The target is a tetratricopeptide repeat protein from Enterobacterales, possibly a single domain of it.

Target sequence: SWIDQGVNLDEGMKMIRRAVDQRPDDGYIVDSLGWAYYRIGNFEEATKHLERAIDLKPEDPTINDHLGDAYWRVGRKLEARFQ

Starting nanobody, numbered sequentially along its chain: QVQLQESGGGLVQPGGSLRLSCAASGRTFSRFIASWFRQAPGKEREFVAVAFSRRNYTFYADSVQGRFTVSRDDAKNTVYLQMNSLKPEDTAVYYCAIGEFGPGSVNADYWGQGTQVTVSA

Predicted complex (target, then binder):
């Protein structure tokens, strides 16, 4: 089950990355990639992609919420590592 | 290669203010996460503040919240730390750090040499 879950997550990420490759300027698809990274705990990659998504859709409230969440996690991680 | 140079440290009385600068050379700051850390004598290095590349989002350690302000001037490849209402416990060597490429890096890939801040009566 653990291995199957890992494979399923990898397949999901591959599908999202393929979608981004096909439509790299679709802000909602790029947001989906960033949020997927957030959900697996890779806040650095999440921030990277969510910043790209907000560049594409600056006023979108969902993307802005996602980016704020990712930034907060990055800040917490920095604080925890260096306290 | 990126080189970081801190400046603006010095001796100040409690309640005083200082502004630290961190200038980068070699690459532009526009895609870096820029942060400040400090290390007091006999203590471990601790996080102070971080400035992200979008939305002017900043995050501060509890001990400096409301007194310190981090900002960036991407045109000058410089990040600043404005320190107000300084206390003796703020005495430390302050380090500037940046993540190597693109937004989202939490690891400090490049560090400056540090600048001494001393707050004493």
């Amino acid at each position: 089950s653990w291995i199957d879950q890992g494979v399923n997550l990898d397949e999901g990420m591959k599908m999202i990355r393929r979608a981004v490759d096909q439509r790299p300027d679709d802000g909602y698809i790029v947001d989906s990639l960033g949020w997927a990274y957030y959900r697996i705990g890779n806040f650095e990659e999440a921030t990277k992609h969510l910043e790209r998504a907000i560049d594409l859709k600056p006023e979108d409230p969902t993307i802005n919420d996602h980016l704020g969440d990712a930034y907060w996690r990055v800040g917490r991680k920095l604080e925890a590592r260096f306290q | 290669q990126v080189q970081l140079q801190e400046s603006g440290g010095g001796l100040v009385q409690p309640g005083g203010s200082l502004r630290l600068s961190c200038a980068a050379s070699g690459r532009t700051f526009s895609r870096f996460i820029a942060s400040w850390f400090r290390q007091a004598p006999g203590k471990e290095r601790e996080f102070v503040a971080v400035a992200f590349s979008r939305r002017n989002y900043t995050f501060y350690a509890d001990s400096v919240q409301g007194r310190f302000t981090v900002s960036r001037d991407d045109a000058k490849n410089t990040v600043y730390l404005q320190m107000n209402s300084l206390k003796p416990e703020d005495t430390a060597v302050y380090y500037c750090a940046i993540g190597e490429f693109g937004p989202g890096s939490v690891n400090a890939d490049y560090w400056g040499q540090g600048t001494q801040v001393t707050v004493s009566a």

All structures and binding changes here come from a computational model, not from measurement.

The first step is R54A in the binder's CDR2, and this sequence is predicted to bind far more loosely than the start. R54 lies against target E51 and forms a salt bridge with target D55, whereas the alanine variant has no reliable pose. This acidic patch probably favors a long, positive side chain. The starting design remains the current lead.

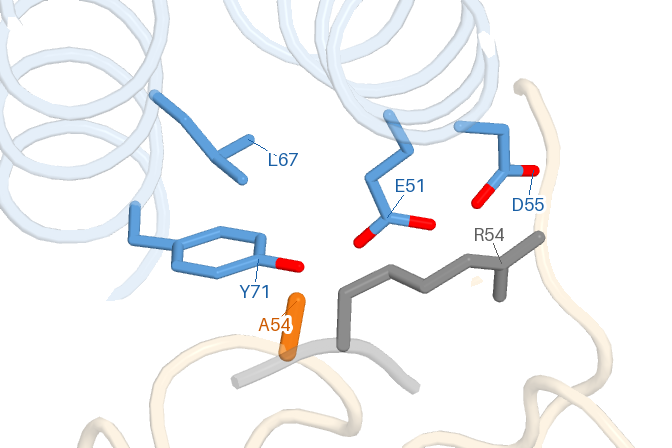
R54A near target E51, D55, L67 and Y71, with the old side chain gray, the new one orange and target residues blue. Only one of the repeated predictions is pictured each time, with dashes for its possible hydrogen bonds; the text counts only contacts that most of the models share.

Variant S105G, in CDR3, has higher predicted affinity and becomes the current lead. Serine only grazes target E44, while glycine hydrogen-bonds to it through the backbone. Binder R54, Y57 and F101 also gain packing against target Y71, G68 and V74, respectively. Glycine's flexibility may let the loop settle closer.

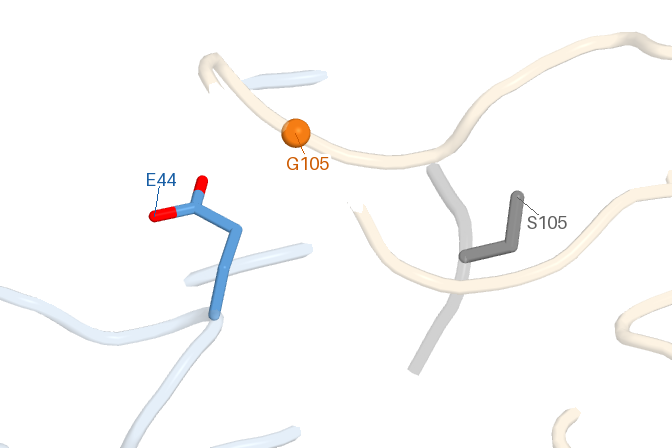
S105G beside target E44, with the old binder laid onto the new pose.

Carrying R54I and R55G, the binder is expected to be far weaker than the current lead. Besides bridging to target D55, R54 rests against target E51, I54 and Y71, with a backbone hydrogen bond to Y71. Binder R55 touches target I54 and hydrogen-bonds to target N64 and the P58 backbone. Without these arginines no dependable pose emerges, and the loss cannot be divided between them.

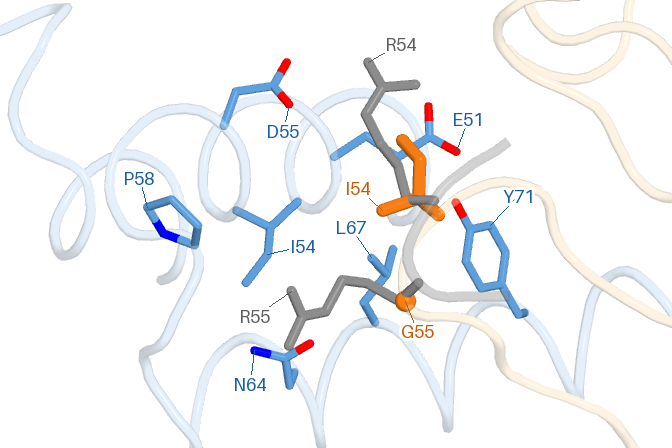
R54I and R55G near target E51, I54, D55, P58, N64 and Y71.

Once V50F and F59I are introduced in CDR2, modelled binding becomes much weaker. Binder position 50 leaves target L78 for W72 and G75, while position 59 moves from target W72, G75 and R76 to Y71 and W72. The pose shifts, and framework F47 loses its hold on target L78, E79 and F82. New contacts, including a salt bridge from binder R31 to target E51, do not compensate. The added ring may crowd the interface, but neither substitution is tested alone.

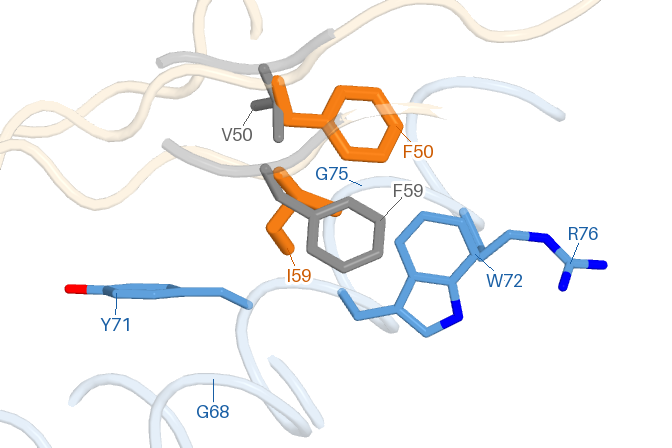
V50F and F59I near target Y71, W72, G75 and R76, with the old binder laid onto the new pose.

The next step, R54V, is predicted to destabilize the complex greatly. Valine cannot reproduce arginine's salt bridge to target D55, and the model cannot place the variant with confidence. A short, nonpolar side chain seems a poor replacement here.

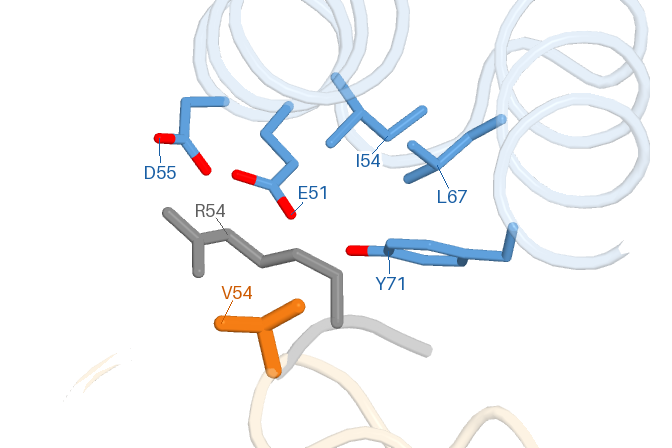
R54V near target E51, I54, D55, L67 and Y71.

Judged against the current lead, the R54S variant's predicted hold is far looser. Arginine's contacts with target E51, I54, D55 and Y71 give way to an uncertain pose. Serine is polar but short and neutral, which suggests that polarity alone is not enough.

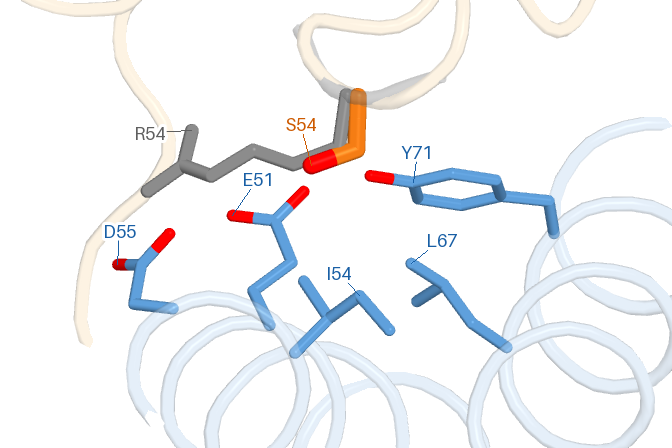
R54S near target E51, I54, D55, L67 and Y71.

The sequence containing F59E is computed to bind much more loosely. The binder's phenylalanine covers target W72, G75 and R76, and with glutamate no convincing pose is found. A helical glycine leaves a shallow surface that suits a flat ring, whereas a carboxylate would be costly to bury and might be repelled by target E79.

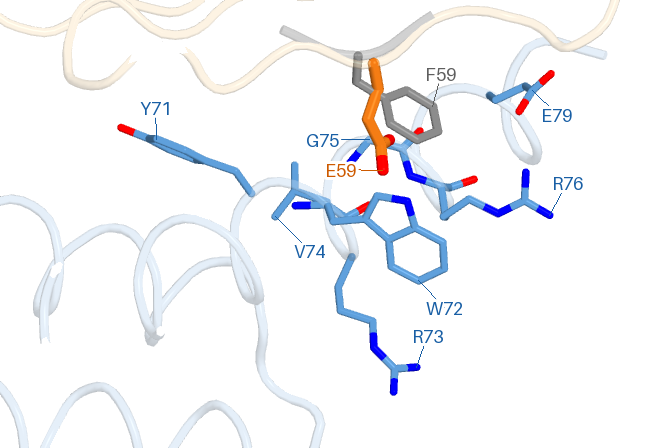
F59E near target W72, G75, R76 and E79, with the variant laid onto the earlier pose.

The variant combining R54A and R55G has far lower predicted affinity. Alanine keeps the backbone hydrogen bond to target Y71 but loses arginine's packing and salt bridge, and glycine gives up target I54, P58 and N64. The pose shifts, and binder F101 no longer packs against target K48. The backbone bond apparently cannot stand in for the side chains.

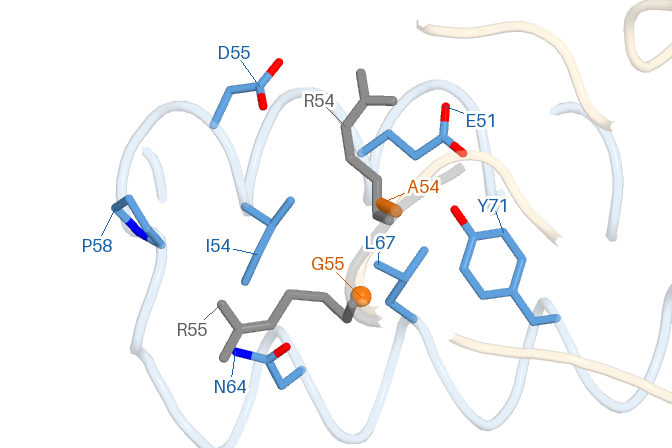
R54A and R55G near target E51, I54, D55, P58, N64 and Y71.

Carrying F52Y in CDR2, the binder is predicted to be much weaker than the current lead. F52 nestles against target Y71 and V74, while the tyrosine variant cannot be placed reliably. Only a hydroxyl is added, so this nonpolar site may lack either room or a hydrogen-bond partner for it.

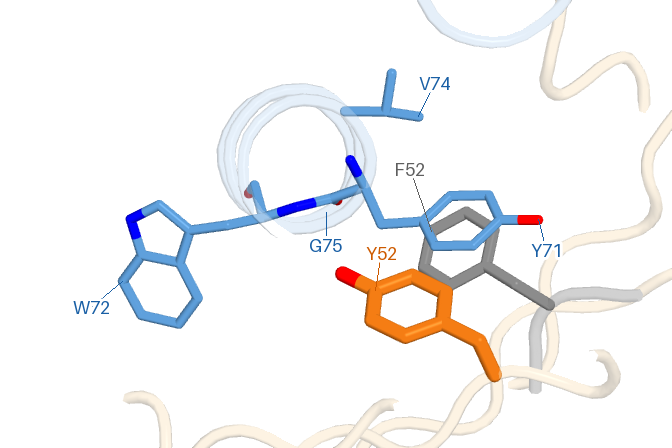
F52Y near target Y71, W72, V74 and G75.

Once N56G is introduced in CDR2, predicted binding tightens, and this variant becomes the current lead. Neither residue makes lasting contact with the target. Binder F101 even loses its packing against target K48, and binder G105 its hydrogen bond to target E44, so the contacts do not explain the gain. Glycine may ease the turn next to binder R54 and R55.

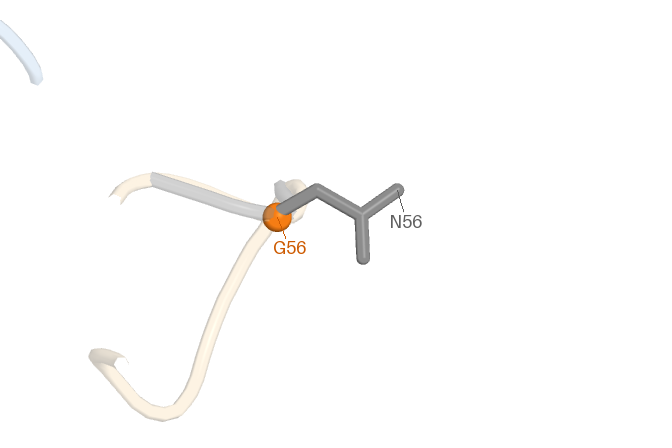
N56G, with no target residue close enough to be drawn.

Applied to this new lead, R54V strongly destabilizes the modelled complex. Arginine still bridges to target D55 and lies along E51, I54 and Y71, and valine again yields no trustworthy pose. The nearby glycine does not appear to make arginine dispensable.

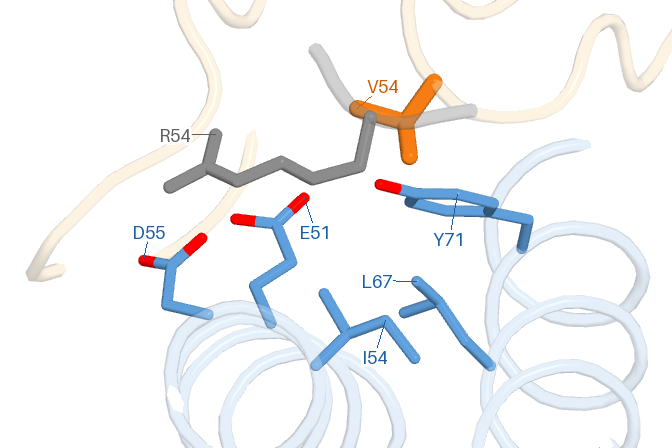
R54V beside target E51, I54, D55, L67 and Y71.

Compared with the current lead, the F59S variant's computed hold is far looser. The ring that covers target W72, G75 and R76 is gone, and the pose becomes uncertain. Since neutral serine fares badly as glutamate does, losing the large nonpolar surface is a likelier shared cause than charge.

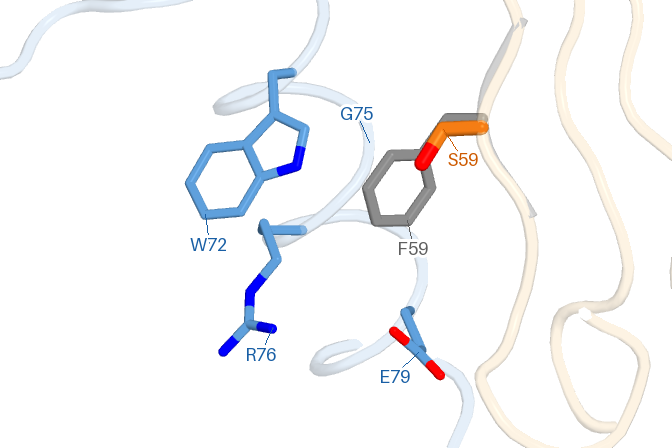
F59S near target W72, G75, R76 and E79, with the variant laid onto the earlier pose.

The sequence containing G99P and D109E, both in CDR3, is predicted to bind more tightly and becomes the current lead. Neither original residue steadily contacts the target. Now proline brushes target L78, and glutamate, one methylene longer than aspartate, forms a salt bridge with target R81. Framework R45 and W111 close onto target F82, and binder F59 reaches target E79. In exchange, hydrogen bonds from binder F47 to target F82 and binder R55 to target N64 disappear, as does binder A61's contact with target E79. Extra reach and a stiffer loop could both help, but their effects are not separated.

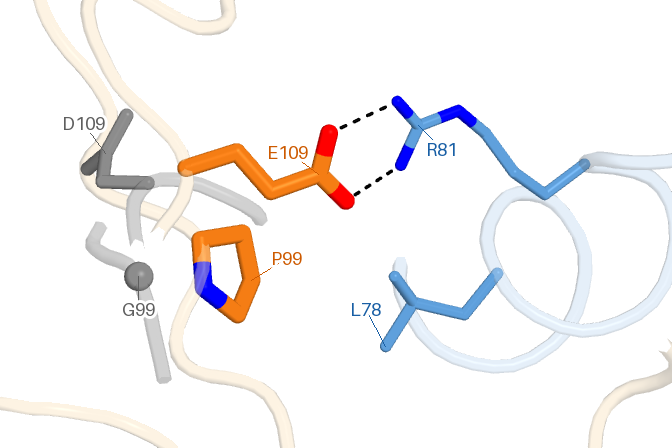
G99P and D109E near target L78 and R81, with the old binder laid onto the new pose.

The variant pairing R54V with N107L in CDR3 has much lower predicted affinity. Valine sits against target E51, L67 and Y71 and keeps the backbone hydrogen bond, but loses target I54 and the D55 salt bridge. Binder position 107 has no steady target contact before or after. Elsewhere, binder R55 regains target N64, while binder R45 and F59 let go of target F82 and E79. This step alone cannot apportion the loss.

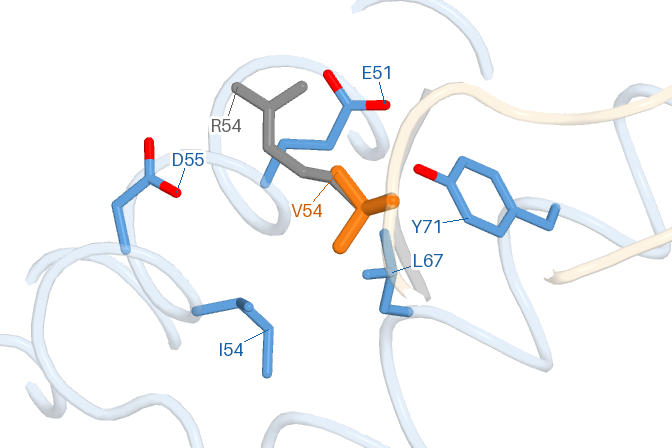
R54V with target E51, I54, D55, L67 and Y71.

Carrying F32Y in CDR1 together with N107L, the binder is expected to be weaker than the current lead. Neither position steadily engages the target with either residue, although framework R45 parts from target F82. The contacts offer little explanation, and an indirect effect on loop shape is possible.

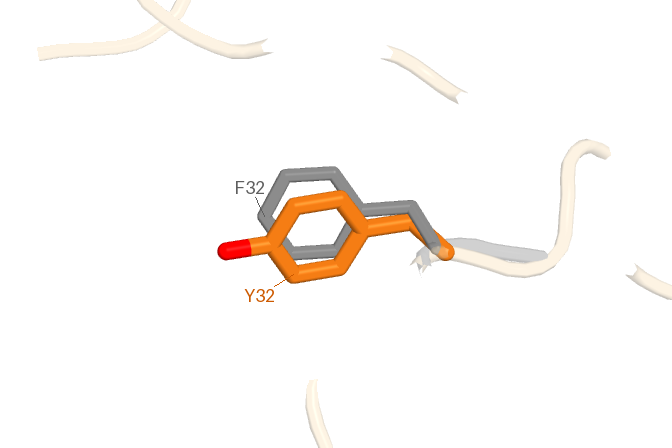
F32Y, with no target residue close enough to be drawn.

Once R54V is introduced alone into the current lead, predicted binding weakens. Valine again meets target E51, L67 and Y71 and gives up I54 and D55. The drop is smaller than on earlier leads, perhaps because binder R31 now forms a salt bridge with target D55, or because the altered CDR3 steadies the pose.

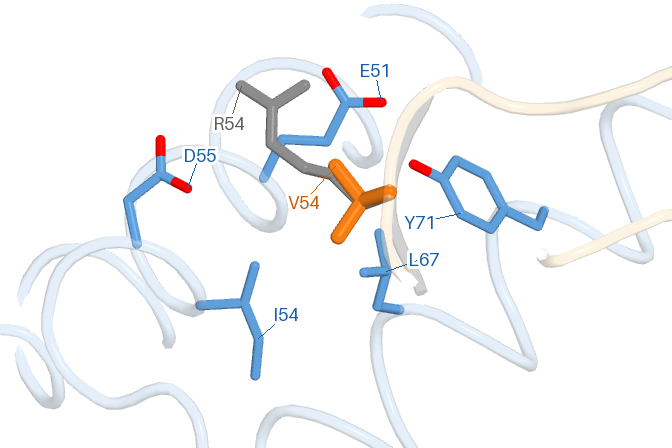
R54V alongside target E51, I54, D55, L67 and Y71.

N107L by itself is predicted to destabilize the complex. Binder N107 hydrogen-bonds to target R81 in the starting design, but here neither it nor leucine has a lasting target contact. Binder R55 recovers its hydrogen bond to target N64, while R45 loses target F82, as in every variant with N107L. Asparagine may therefore support the local shape. R54V and N107L each cost something alone, which fits their larger loss together.

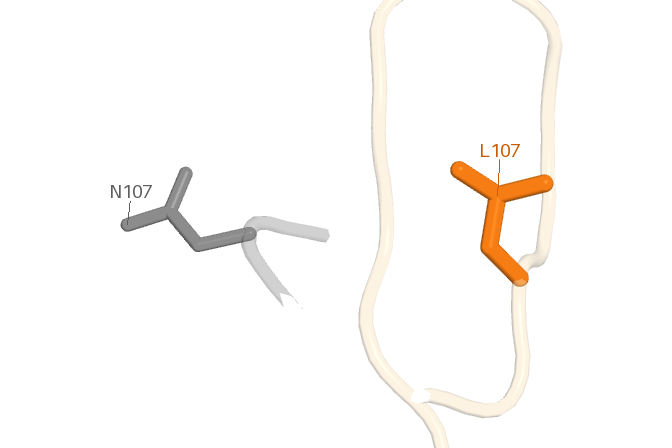
N107L, with the old binder laid onto the new pose and no target residue close enough to be drawn.

The best design overall carries S105G, N56G, G99P and D109E. It is predicted to bind far better than the start, with moderate confidence in the modelled interface.

Final sequence: QVQLQESGGGLVQPGGSLRLSCAASGRTFSRFIASWFRQAPGKEREFVAVAFSRRGYTFYADSVQGRFTVSRDDAKNTVYLQMNSLKPEDTAVYYCAIPEFGPGGVNAEYWGQGTQVTVSA

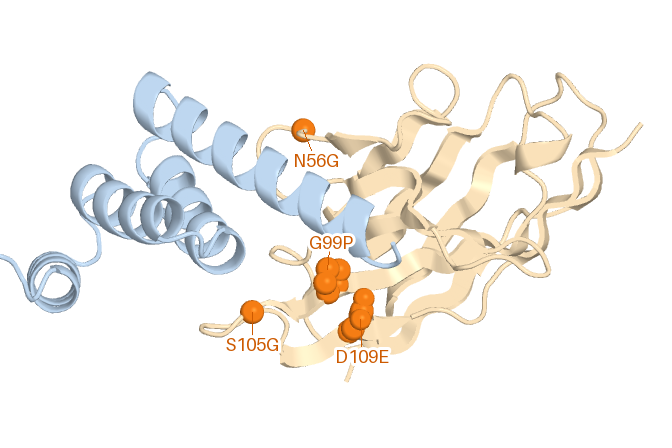
The whole final complex, with the target pale blue, the binder pale orange and side chains that differ from the start as orange spheres.

For this target, the predictions favor a binder anchored through CDR2. Binder position 54 does best with arginine, long and positive, facing target E51 and D55, supported by binder S53 and R55. Binder positions 52 and 59 favor phenylalanine against the target helix around Y71, W72, V74 and G75, with binder Y57 alongside. Binder V50 and framework F37, R45, F47 and W111 cover target L78, E79 and F82.

Around that core, the predictions favor glycine at binder positions 56 and 105, asparagine kept at 107, and proline at 99 together with a glutamate at 109 that reaches target R81. They disfavor shorter, uncharged residues at binder position 54, a hydroxyl on the ring at 52, small polar or acidic residues at 59, V50F paired with F59I, and leucine at 107.